A lysine on an exposed helix is the busiest spot on this target: aromatic, polar and greasy side chains of the starting binder all gather around it. Next to it lie an acidic residue, a few hydrophobic side chains and the edge of a strand. The target is a DUF4325 domain-containing protein from Bacteroides, and the binder is a nanobody, a single antibody domain that reaches its target mostly through three loops, CDR1, CDR2 and CDR3. Nothing here was measured at the bench: the structures are modelled, and each verdict on binding comes from a predicted interface score.

Target sequence: MKNVVLLKDILKDNQYPEAGVLLFKIAKEAIDNGETLILNMCEVESVPTVFMNTSFGELIASYGVEKTKKVFLFKSITKAQVQRIRKYFADYENIVMKKD

Starting nanobody: QVQLQESGGGLVQAGGSLRLSCAASGSGFRIGYAGWYRQAPGKQRELVAHSFSSGRTVYADSVKGRFTISRDNAKNTVYLQMNSLKPEDTAVYYCNAILKRSSGTYKDYWGQGTQVTVSS

Residues are numbered sequentially along each chain. The central lysine is the target's Lys25. In the starting model, the binder's Tyr33 (CDR1) packs against it, while Tyr37 (framework) and Asn96 (CDR3) hydrogen-bond to it. Ile98 in CDR3 covers Lys25, Leu22 and Ile26, and Tyr106, also in CDR3, reaches the target's strand at Asn3 and Val5. Each variant below is compared with the working design, the best one so far.

Problem: What happens when p.Gly32Leu in CDR1 and p.Ser53Gly in CDR2 come together? Gly32 only grazes the target's Glu29. Ser53 does more, with a backbone hydrogen bond to Glu29 and side-chain hydrogen bonds to Glu29 and Asn33.

Solution: The variant is predicted to bind worse, so the working design stays as it is. The model settles on no reliable pose, leaving no new contacts to read. Glycine has no side chain to replace serine's hydrogen bonds, which may contribute, but the two substitutions can't be separated.

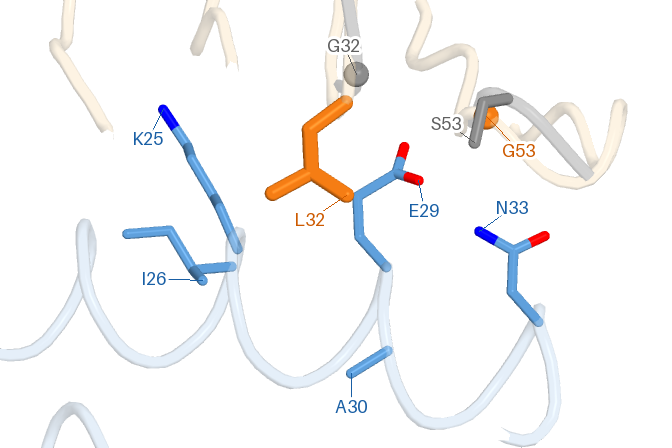
The p.Ser53Gly and p.Gly32Leu variant laid onto the earlier design's pose near target residues Lys25, Glu29 and Asn33, with old side chains gray, new ones orange and target residues blue. Dashes in these pictures mark polar contacts in a single prediction; only those that persist from model to model count as bonds in the text.

Problem: Can smaller or more polar side chains serve in the same two loops? This variant carries p.Tyr33Ser in CDR1 and p.Ser54Asn in CDR2. Tyr33 packs on Lys25 and its backbone hydrogen-bonds to Glu29; Ser54 packs on Asp32.

Solution: The pair is predicted to impair binding, and neither substitution is kept. Again the prediction gives no trustworthy pose. Serine lacks the aromatic ring that lies against Lys25, a plausible part of the loss, though the asparagine may share the blame.

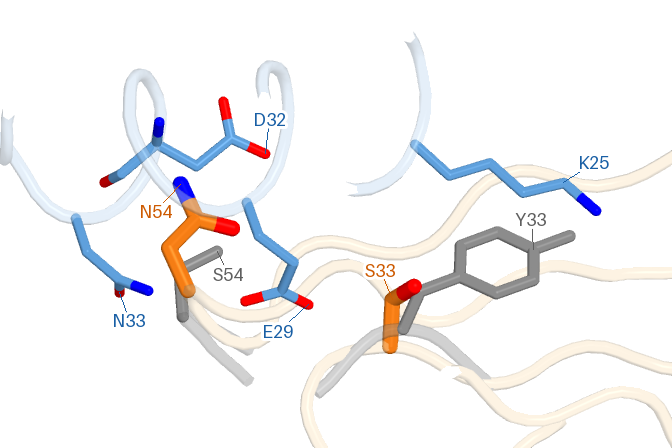
The p.Ser54Asn and p.Tyr33Ser variant laid onto the earlier design's pose, with target residues Lys25, Glu29 and Asp32.

Problem: How does a larger aromatic do at the tip of CDR3? The substitution is p.Tyr106Trp. Tyr106 hydrogen-bonds to Asn3 and packs on Asn3, Val5, Ile26 and Leu37.

Solution: This variant is predicted to bind far better, and Trp106 enters the working design. The tryptophan keeps the hydrogen bond to Asn3 and the packing on Asn3 and Ile26, gives up Val5 and Leu37, and adds Glu29 plus a backbone-to-backbone hydrogen bond with Val4. Nearby, Phe52 now packs on Lys25, while Ser53 loses its bond to Asn33 and Asn96 its bond to Lys25. The likely gain is a broad aromatic surface that bridges strand and helix.

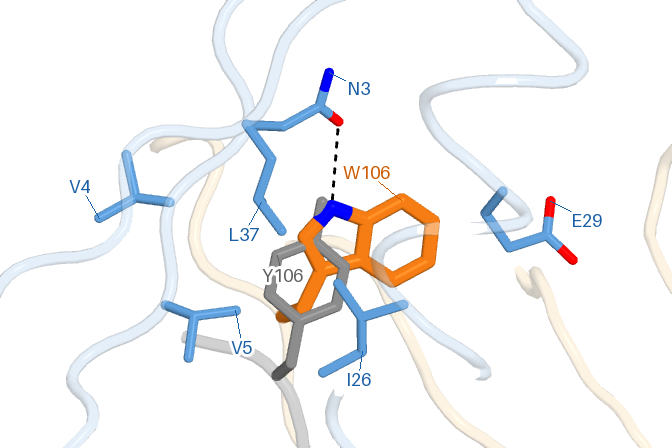
Close-up of p.Tyr106Trp with target residues Asn3, Val4, Val5, Ile26, Glu29 and Leu37.

Problem: Is there a use for an aromatic ring in CDR1, next to the lysine? The single substitution is p.Gly32Phe, at a glycine that does little more than brush Glu29.

Solution: The variant is predicted to bind far worse, and Gly32 stays. No pose emerges with confidence, so contacts cannot explain the result. One possibility is that a bulky ring in place of a bare glycine does not fit easily in this background.

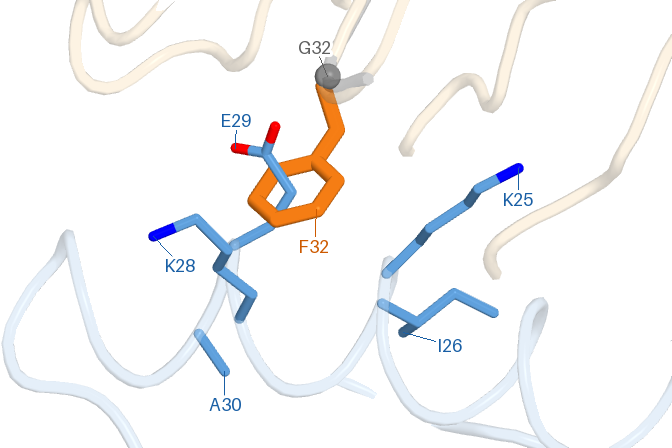
The p.Gly32Phe variant laid onto the earlier design's pose near target residues Lys25, Lys28 and Glu29.

Problem: Does the far end of CDR3 need its acidic residue? The substitution is p.Asp108Pro. Asp108 packs on Leu22, a hydrophobic residue of the target's helix.

Solution: Binding is predicted to be worse, and Asp108 remains. Pro108 packs on Asp9 instead of Leu22, and the neighbouring Lys107 also moves onto Asp9, while Phe52 in CDR2 lets go of Glu29. Contacts are traded rather than simply lost, so they do not clearly account for the drop.

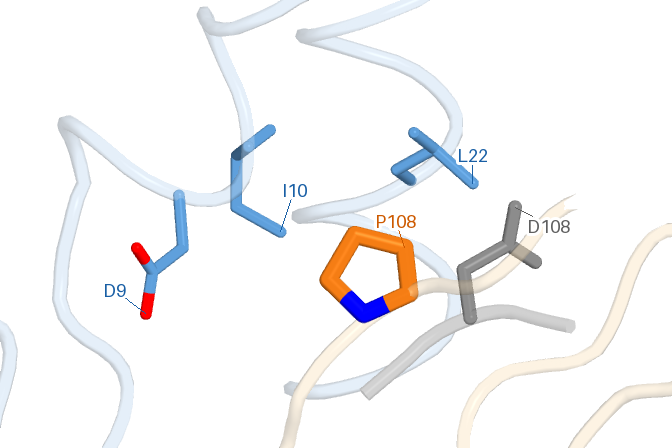
Close-up of p.Asp108Pro with target residues Asp9, Ile10 and Leu22.

Problem: Does a long, charged side chain at the edge of CDR1 matter? The substitution is p.Arg30Ser; Arg30 is only marginally in touch with Asn33.

Solution: This variant is predicted to impair binding, so Arg30 is retained. Ser30 makes no steady contact with the target. The shorter side chain loses reach, but so slight a starting contact explains little of the effect.

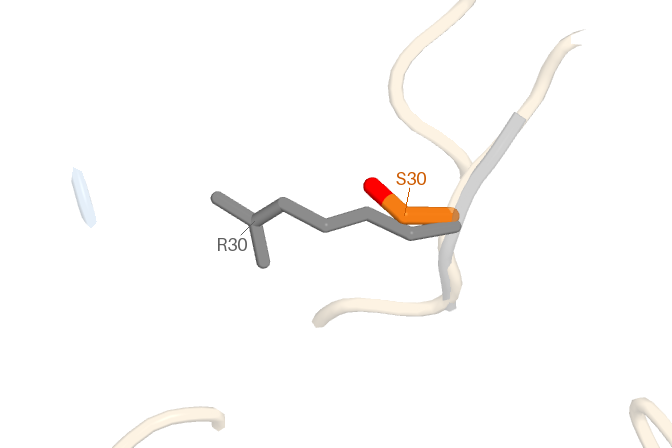
Close-up of p.Arg30Ser, the old binder laid onto the new pose, where no target residue is close enough to be drawn.

Problem: What if CDR2 gives up a charge and a greasy side chain at once? The variant combines p.Arg56Ser and p.Val58Ser. In the working design Arg56 sits close to Lys28, a residue of the same charge, and Val58 has no steady contact.

Solution: The pair is predicted to improve binding, and both serines are carried forward. Ser56 lies only lightly against Lys28, and Ser58 still touches nothing steadily. Relief from the clash of two positive charges is a reasonable inference, although the two substitutions were never tried apart.

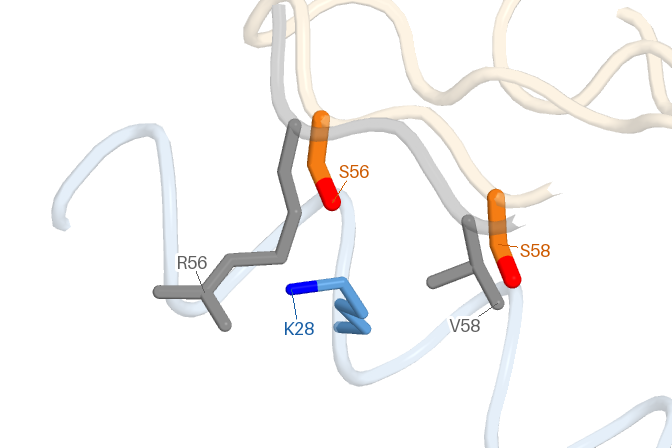
Close-up of p.Arg56Ser and p.Val58Ser with target residue Lys28.

Problem: How do three substitutions across three loops behave together? They are p.Gly32Phe in CDR1, p.Phe52Tyr in CDR2 and p.Asp108Pro in CDR3. Gly32 barely meets Glu29, Phe52 packs on Lys25, Lys28 and Glu29, and Asp108 packs on Leu22.

Solution: The trio is predicted to bind better, and all three join the working design. Phe32 packs on Lys25 and Glu29, Tyr52 keeps only Lys25, and Pro108 covers Asp9, Ile10 and Leu22. Trp106 adds Val5, Lys107 reaches Asp9, and the framework's Trp110 hydrogen-bonds to Asn14. In exchange, the hydrogen bonds from Tyr33 and Tyr37 to the helix disappear. Phe32 and Pro108 each fared badly alone in an earlier background, so their value seems to depend on context; which partner matters is not isolated.

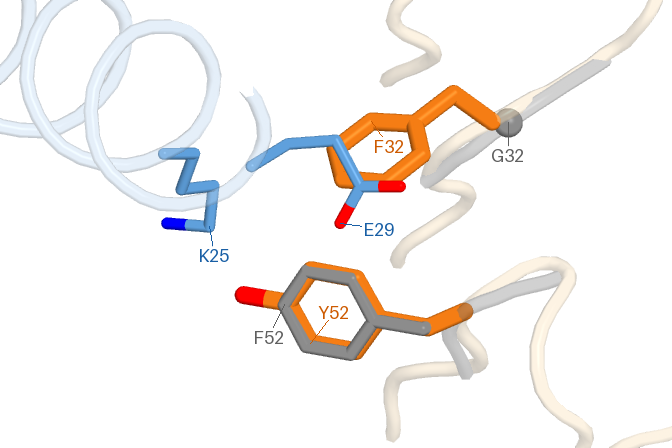
Close-up of p.Phe52Tyr and p.Gly32Phe, the old binder laid onto the new pose, with target residues Lys25 and Glu29.

Problem: Can aromatic bulk be moved from CDR3 to CDR2? This variant pairs p.Tyr52Trp with p.Trp106Ala. Tyr52 packs on Lys25; Trp106 packs on Asn3, Val5, Ile26 and Glu29 and hydrogen-bonds to Asn3 and to the backbone of Val4.

Solution: The variant is predicted to bind far worse, and the working design is unchanged. The model offers no dependable pose. Alanine is far too small to cover what the tryptophan covers, which probably hurts, but Trp52 could contribute too.

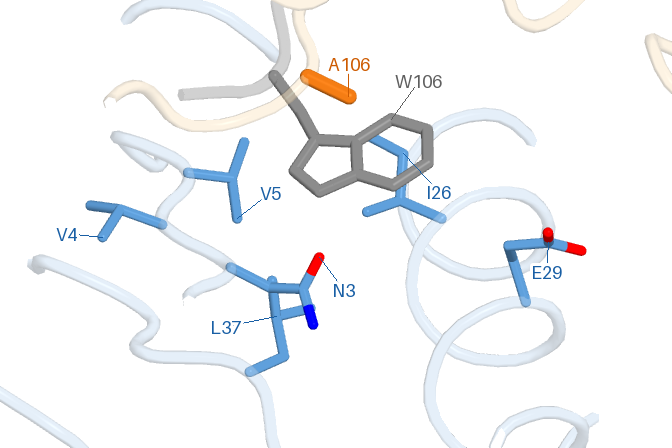
The p.Trp106Ala substitution laid onto the earlier design's pose, with target residues Asn3, Val4, Val5, Ile26, Glu29 and Leu37.

Problem: How much rides on a residue at the base of CDR3 that hardly meets the target? The substitution is p.Asn96Thr, and Asn96 makes only a faint contact with Leu22.

Solution: A great deal, it appears: binding is predicted to be far worse, and Asn96 stays. Thr96 has no steady contact. Tyr33 regains its hydrogen bonds to Lys25 and Glu29 and Tyr52 adds Lys28, yet Ile98 loses Leu22, and both Lys107 and Pro108 lose Asp9. The asparagine may matter more for holding CDR3 in place than for touching the target.

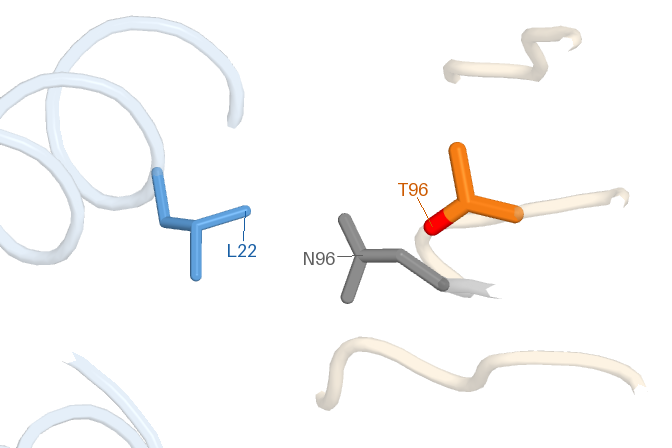
Close-up of p.Asn96Thr with target residue Leu22.

Problem: Will CDR3 accept a side chain where it has none? The substitution is p.Gly104Asn. Gly104 forms a backbone-to-backbone hydrogen bond with Val4.

Solution: The variant is predicted to impair binding severely, and the glycine is kept. Asn104 preserves the bond to Val4, but Lys100 loses its hydrogen bond to Asn3 and Trp110 its own to Asn14. The added side chain may disturb its neighbours in the loop.

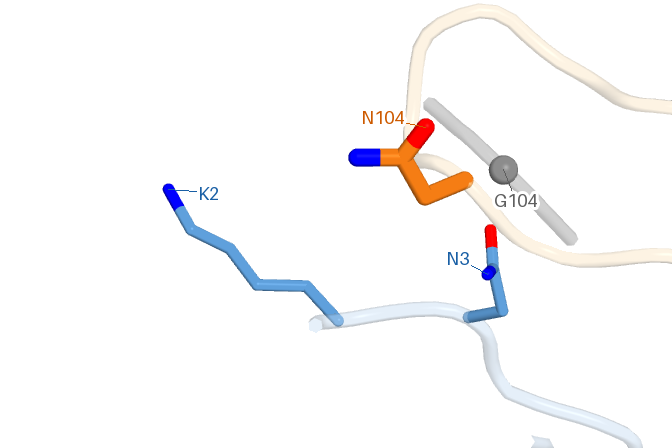
Close-up of p.Gly104Asn with target residues Lys2 and Asn3.

Problem: Is hydrogen bonding enough at position 106, or does the ring matter? The substitution is p.Trp106Gln, replacing a side chain that bonds to Asn3 and packs on Asn3, Val5, Ile26 and Glu29.

Solution: Binding is predicted to be far worse, and Trp106 stays. Gln106 keeps the hydrogen bonds to Asn3 and to Val4's backbone, but of the packing only Ile26 remains. Tyr33 and Tyr37 gain hydrogen bonds to Lys25 and Tyr52 gains Glu29, while Ile98 loses Leu22 and Lys25. The loss of aromatic surface is the likeliest reason, since the hydrogen bonds survive.

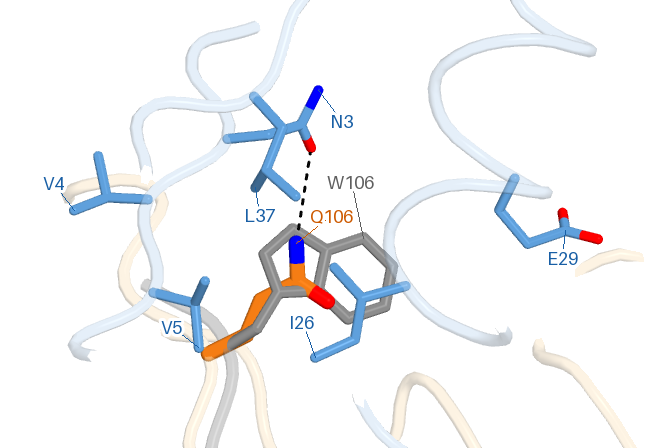
Close-up of p.Trp106Gln with target residues Asn3, Val4, Val5, Ile26, Glu29 and Leu37.

Problem: Can flexible or acidic side chains take over in CDR1 and CDR3? The variant carries p.Phe32Met, p.Lys100Asp and p.Thr105Met. Phe32 packs on Lys25 and Glu29, Lys100 hydrogen-bonds to Asn3, and Thr105 just reaches Val4.

Solution: The trio is predicted to bind far worse, and none of it is adopted. Met32 keeps Glu29 but not Lys25, Asp100 has no steady contact, and Met105 packs on Val4 and Leu6. Tyr33 and Tyr37 recover hydrogen bonds to the helix, while Pro108 drops Ile10 and Trp110 drops Asn14. Losing the lysine's bond to Asn3 may contribute, but no single substitution can be blamed.

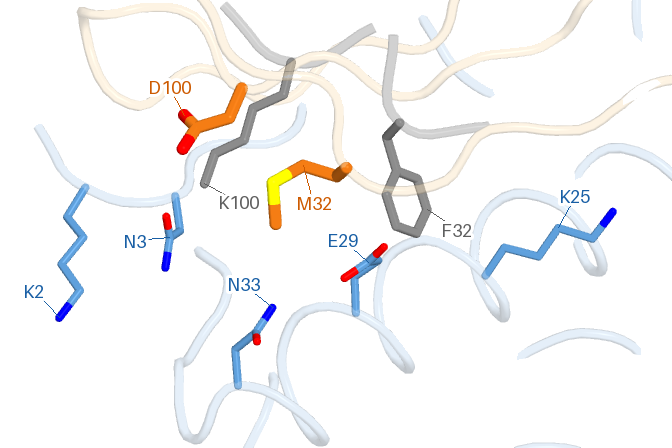
Close-up of p.Phe32Met and p.Lys100Asp with target residues Asn3, Lys25 and Glu29.

Problem: What do larger or more polar replacements do at three contact points? They are p.Tyr52His in CDR2, with p.Gly104Arg and p.Pro108Tyr in CDR3. Tyr52 packs on Lys25, Gly104 bonds to Val4 through its backbone, and Pro108 packs on Asp9, Ile10 and Leu22.

Solution: This variant is predicted to bind far worse, and the working design stands. No pose can be trusted, so the contacts are silent. A large charged side chain in place of Gly104 is a plausible source of trouble, unproven with three substitutions in play.

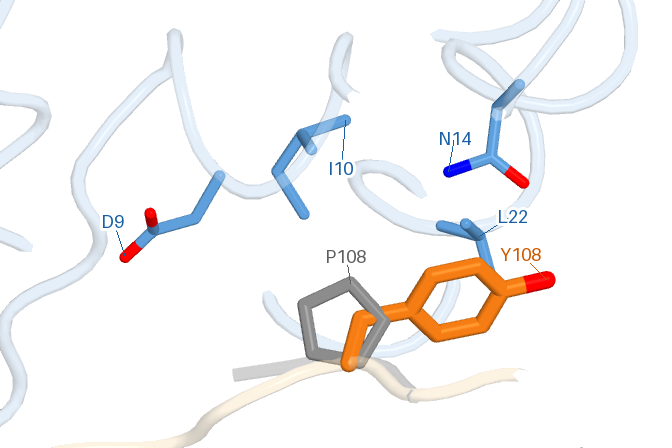
The p.Pro108Tyr substitution laid onto the earlier design's pose, with target residues Asp9, Ile10, Asn14 and Leu22.

Problem: Do conservative changes in CDR3 preserve the interface? The variant has p.Ile98Leu, p.Ser103Gly and p.Thr105Val. Ile98 packs on Leu22, Lys25 and Ile26; Ser103 and Thr105 only skim Lys2 and Val4, respectively.

Solution: Even these are predicted to impair binding by a wide margin, and all three are dropped. Leu98 keeps Lys25 and Ile26 but loses Leu22, Gly103 lightly meets Lys2 and Val4, and Val105 is little changed. Tyr37 gains a hydrogen bond to Lys25 and Tyr52 gains Glu29, but Lys107 and Pro108 both leave Asp9. The shape of the side chain at 98 may matter as well as its greasiness, though the trio hides its share.

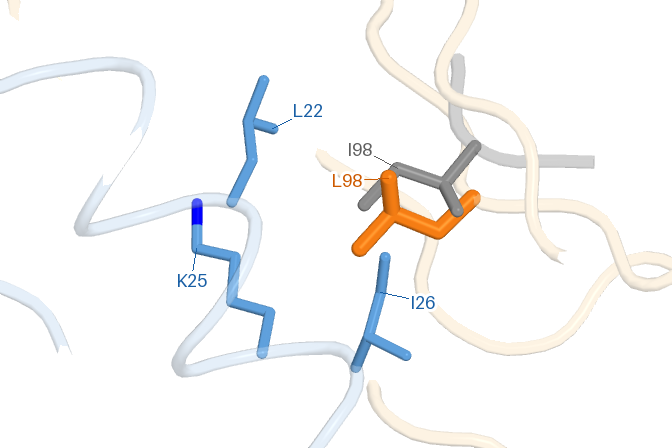
Close-up of p.Ile98Leu with target residues Leu22, Lys25 and Ile26.

Problem: How does the centre of the site respond to new charges? The substitutions are p.Tyr33Arg in CDR1, p.Tyr52Phe in CDR2 and p.Ile98Asp in CDR3. Tyr33 and Tyr52 both pack on Lys25, and Ile98 packs on Leu22, Lys25 and Ile26.

Solution: The variant is predicted to bind far worse and is not kept. It yields no convincing pose. Arginine brings a second positive charge towards Lys25, and aspartate puts a charge where Ile98 met hydrophobic residues; either could hurt, and the data cannot divide the effect.

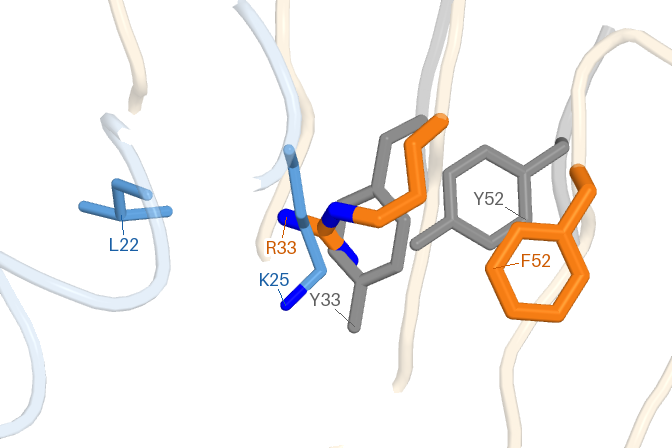
The p.Tyr52Phe and p.Tyr33Arg substitutions laid onto the earlier design's pose, with target residues Leu22 and Lys25.

The best design overall is therefore the one reached with the Phe32, Tyr52 and Pro108 trio, on top of Trp106, Ser56 and Ser58. It is predicted to bind far better than the starting nanobody, with a confidently modelled interface.

Final design: QVQLQESGGGLVQAGGSLRLSCAASGSGFRIFYAGWYRQAPGKQRELVAHSYSSGSTSYADSVKGRFTISRDNAKNTVYLQMNSLKPEDTAVYYCNAILKRSSGTWKPYWGQGTQVTVSS

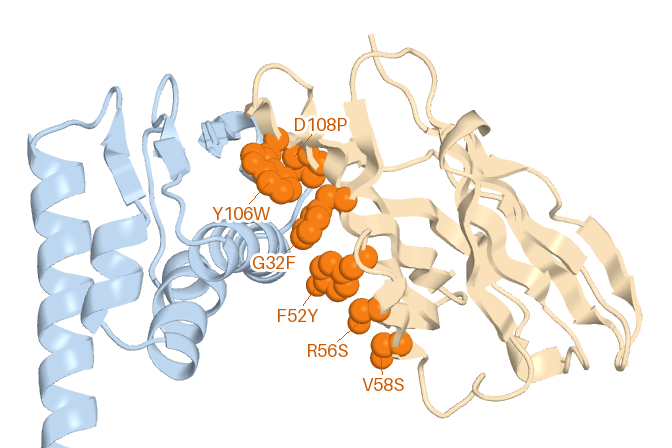
The whole final complex, with the target pale blue, the binder pale orange and the side chains that differ from the start shown as orange spheres.

What does this target want from a binder? The predictions favor, most clearly, a tryptophan at position 106: it outdoes tyrosine, and glutamine falls far short although it keeps the hydrogen bonds. Around the target's Lys25 they favor aromatic side chains at 33 and 52, and at 32 as well, but there only in the right company, since Phe32 alone does badly in an earlier background. Ile98 suits the hydrophobic patch of Leu22 and Ile26, and its replacements with leucine and aspartate both sit in failing combinations. Pro108 extends that cover towards Asp9 and Ile10, again only alongside other changes.

Some positions ask for restraint. Gly104 is best left without a side chain, and Asn96 is best left alone despite its faint contact. Keeping Lys100, which bonds to Asn3, and Lys107, which lies against the acidic Asp9, looks sensible, though the first was tested only in a group and the second never. Near the target's Lys25 and Lys28, further positive charge seems unwise: serine in place of Arg56 accompanies a gain, and arginine at 33 a large loss, each with other substitutions present. The broadest lesson is about context, because a substitution that is predicted to fail alone can still belong to a combination predicted to succeed.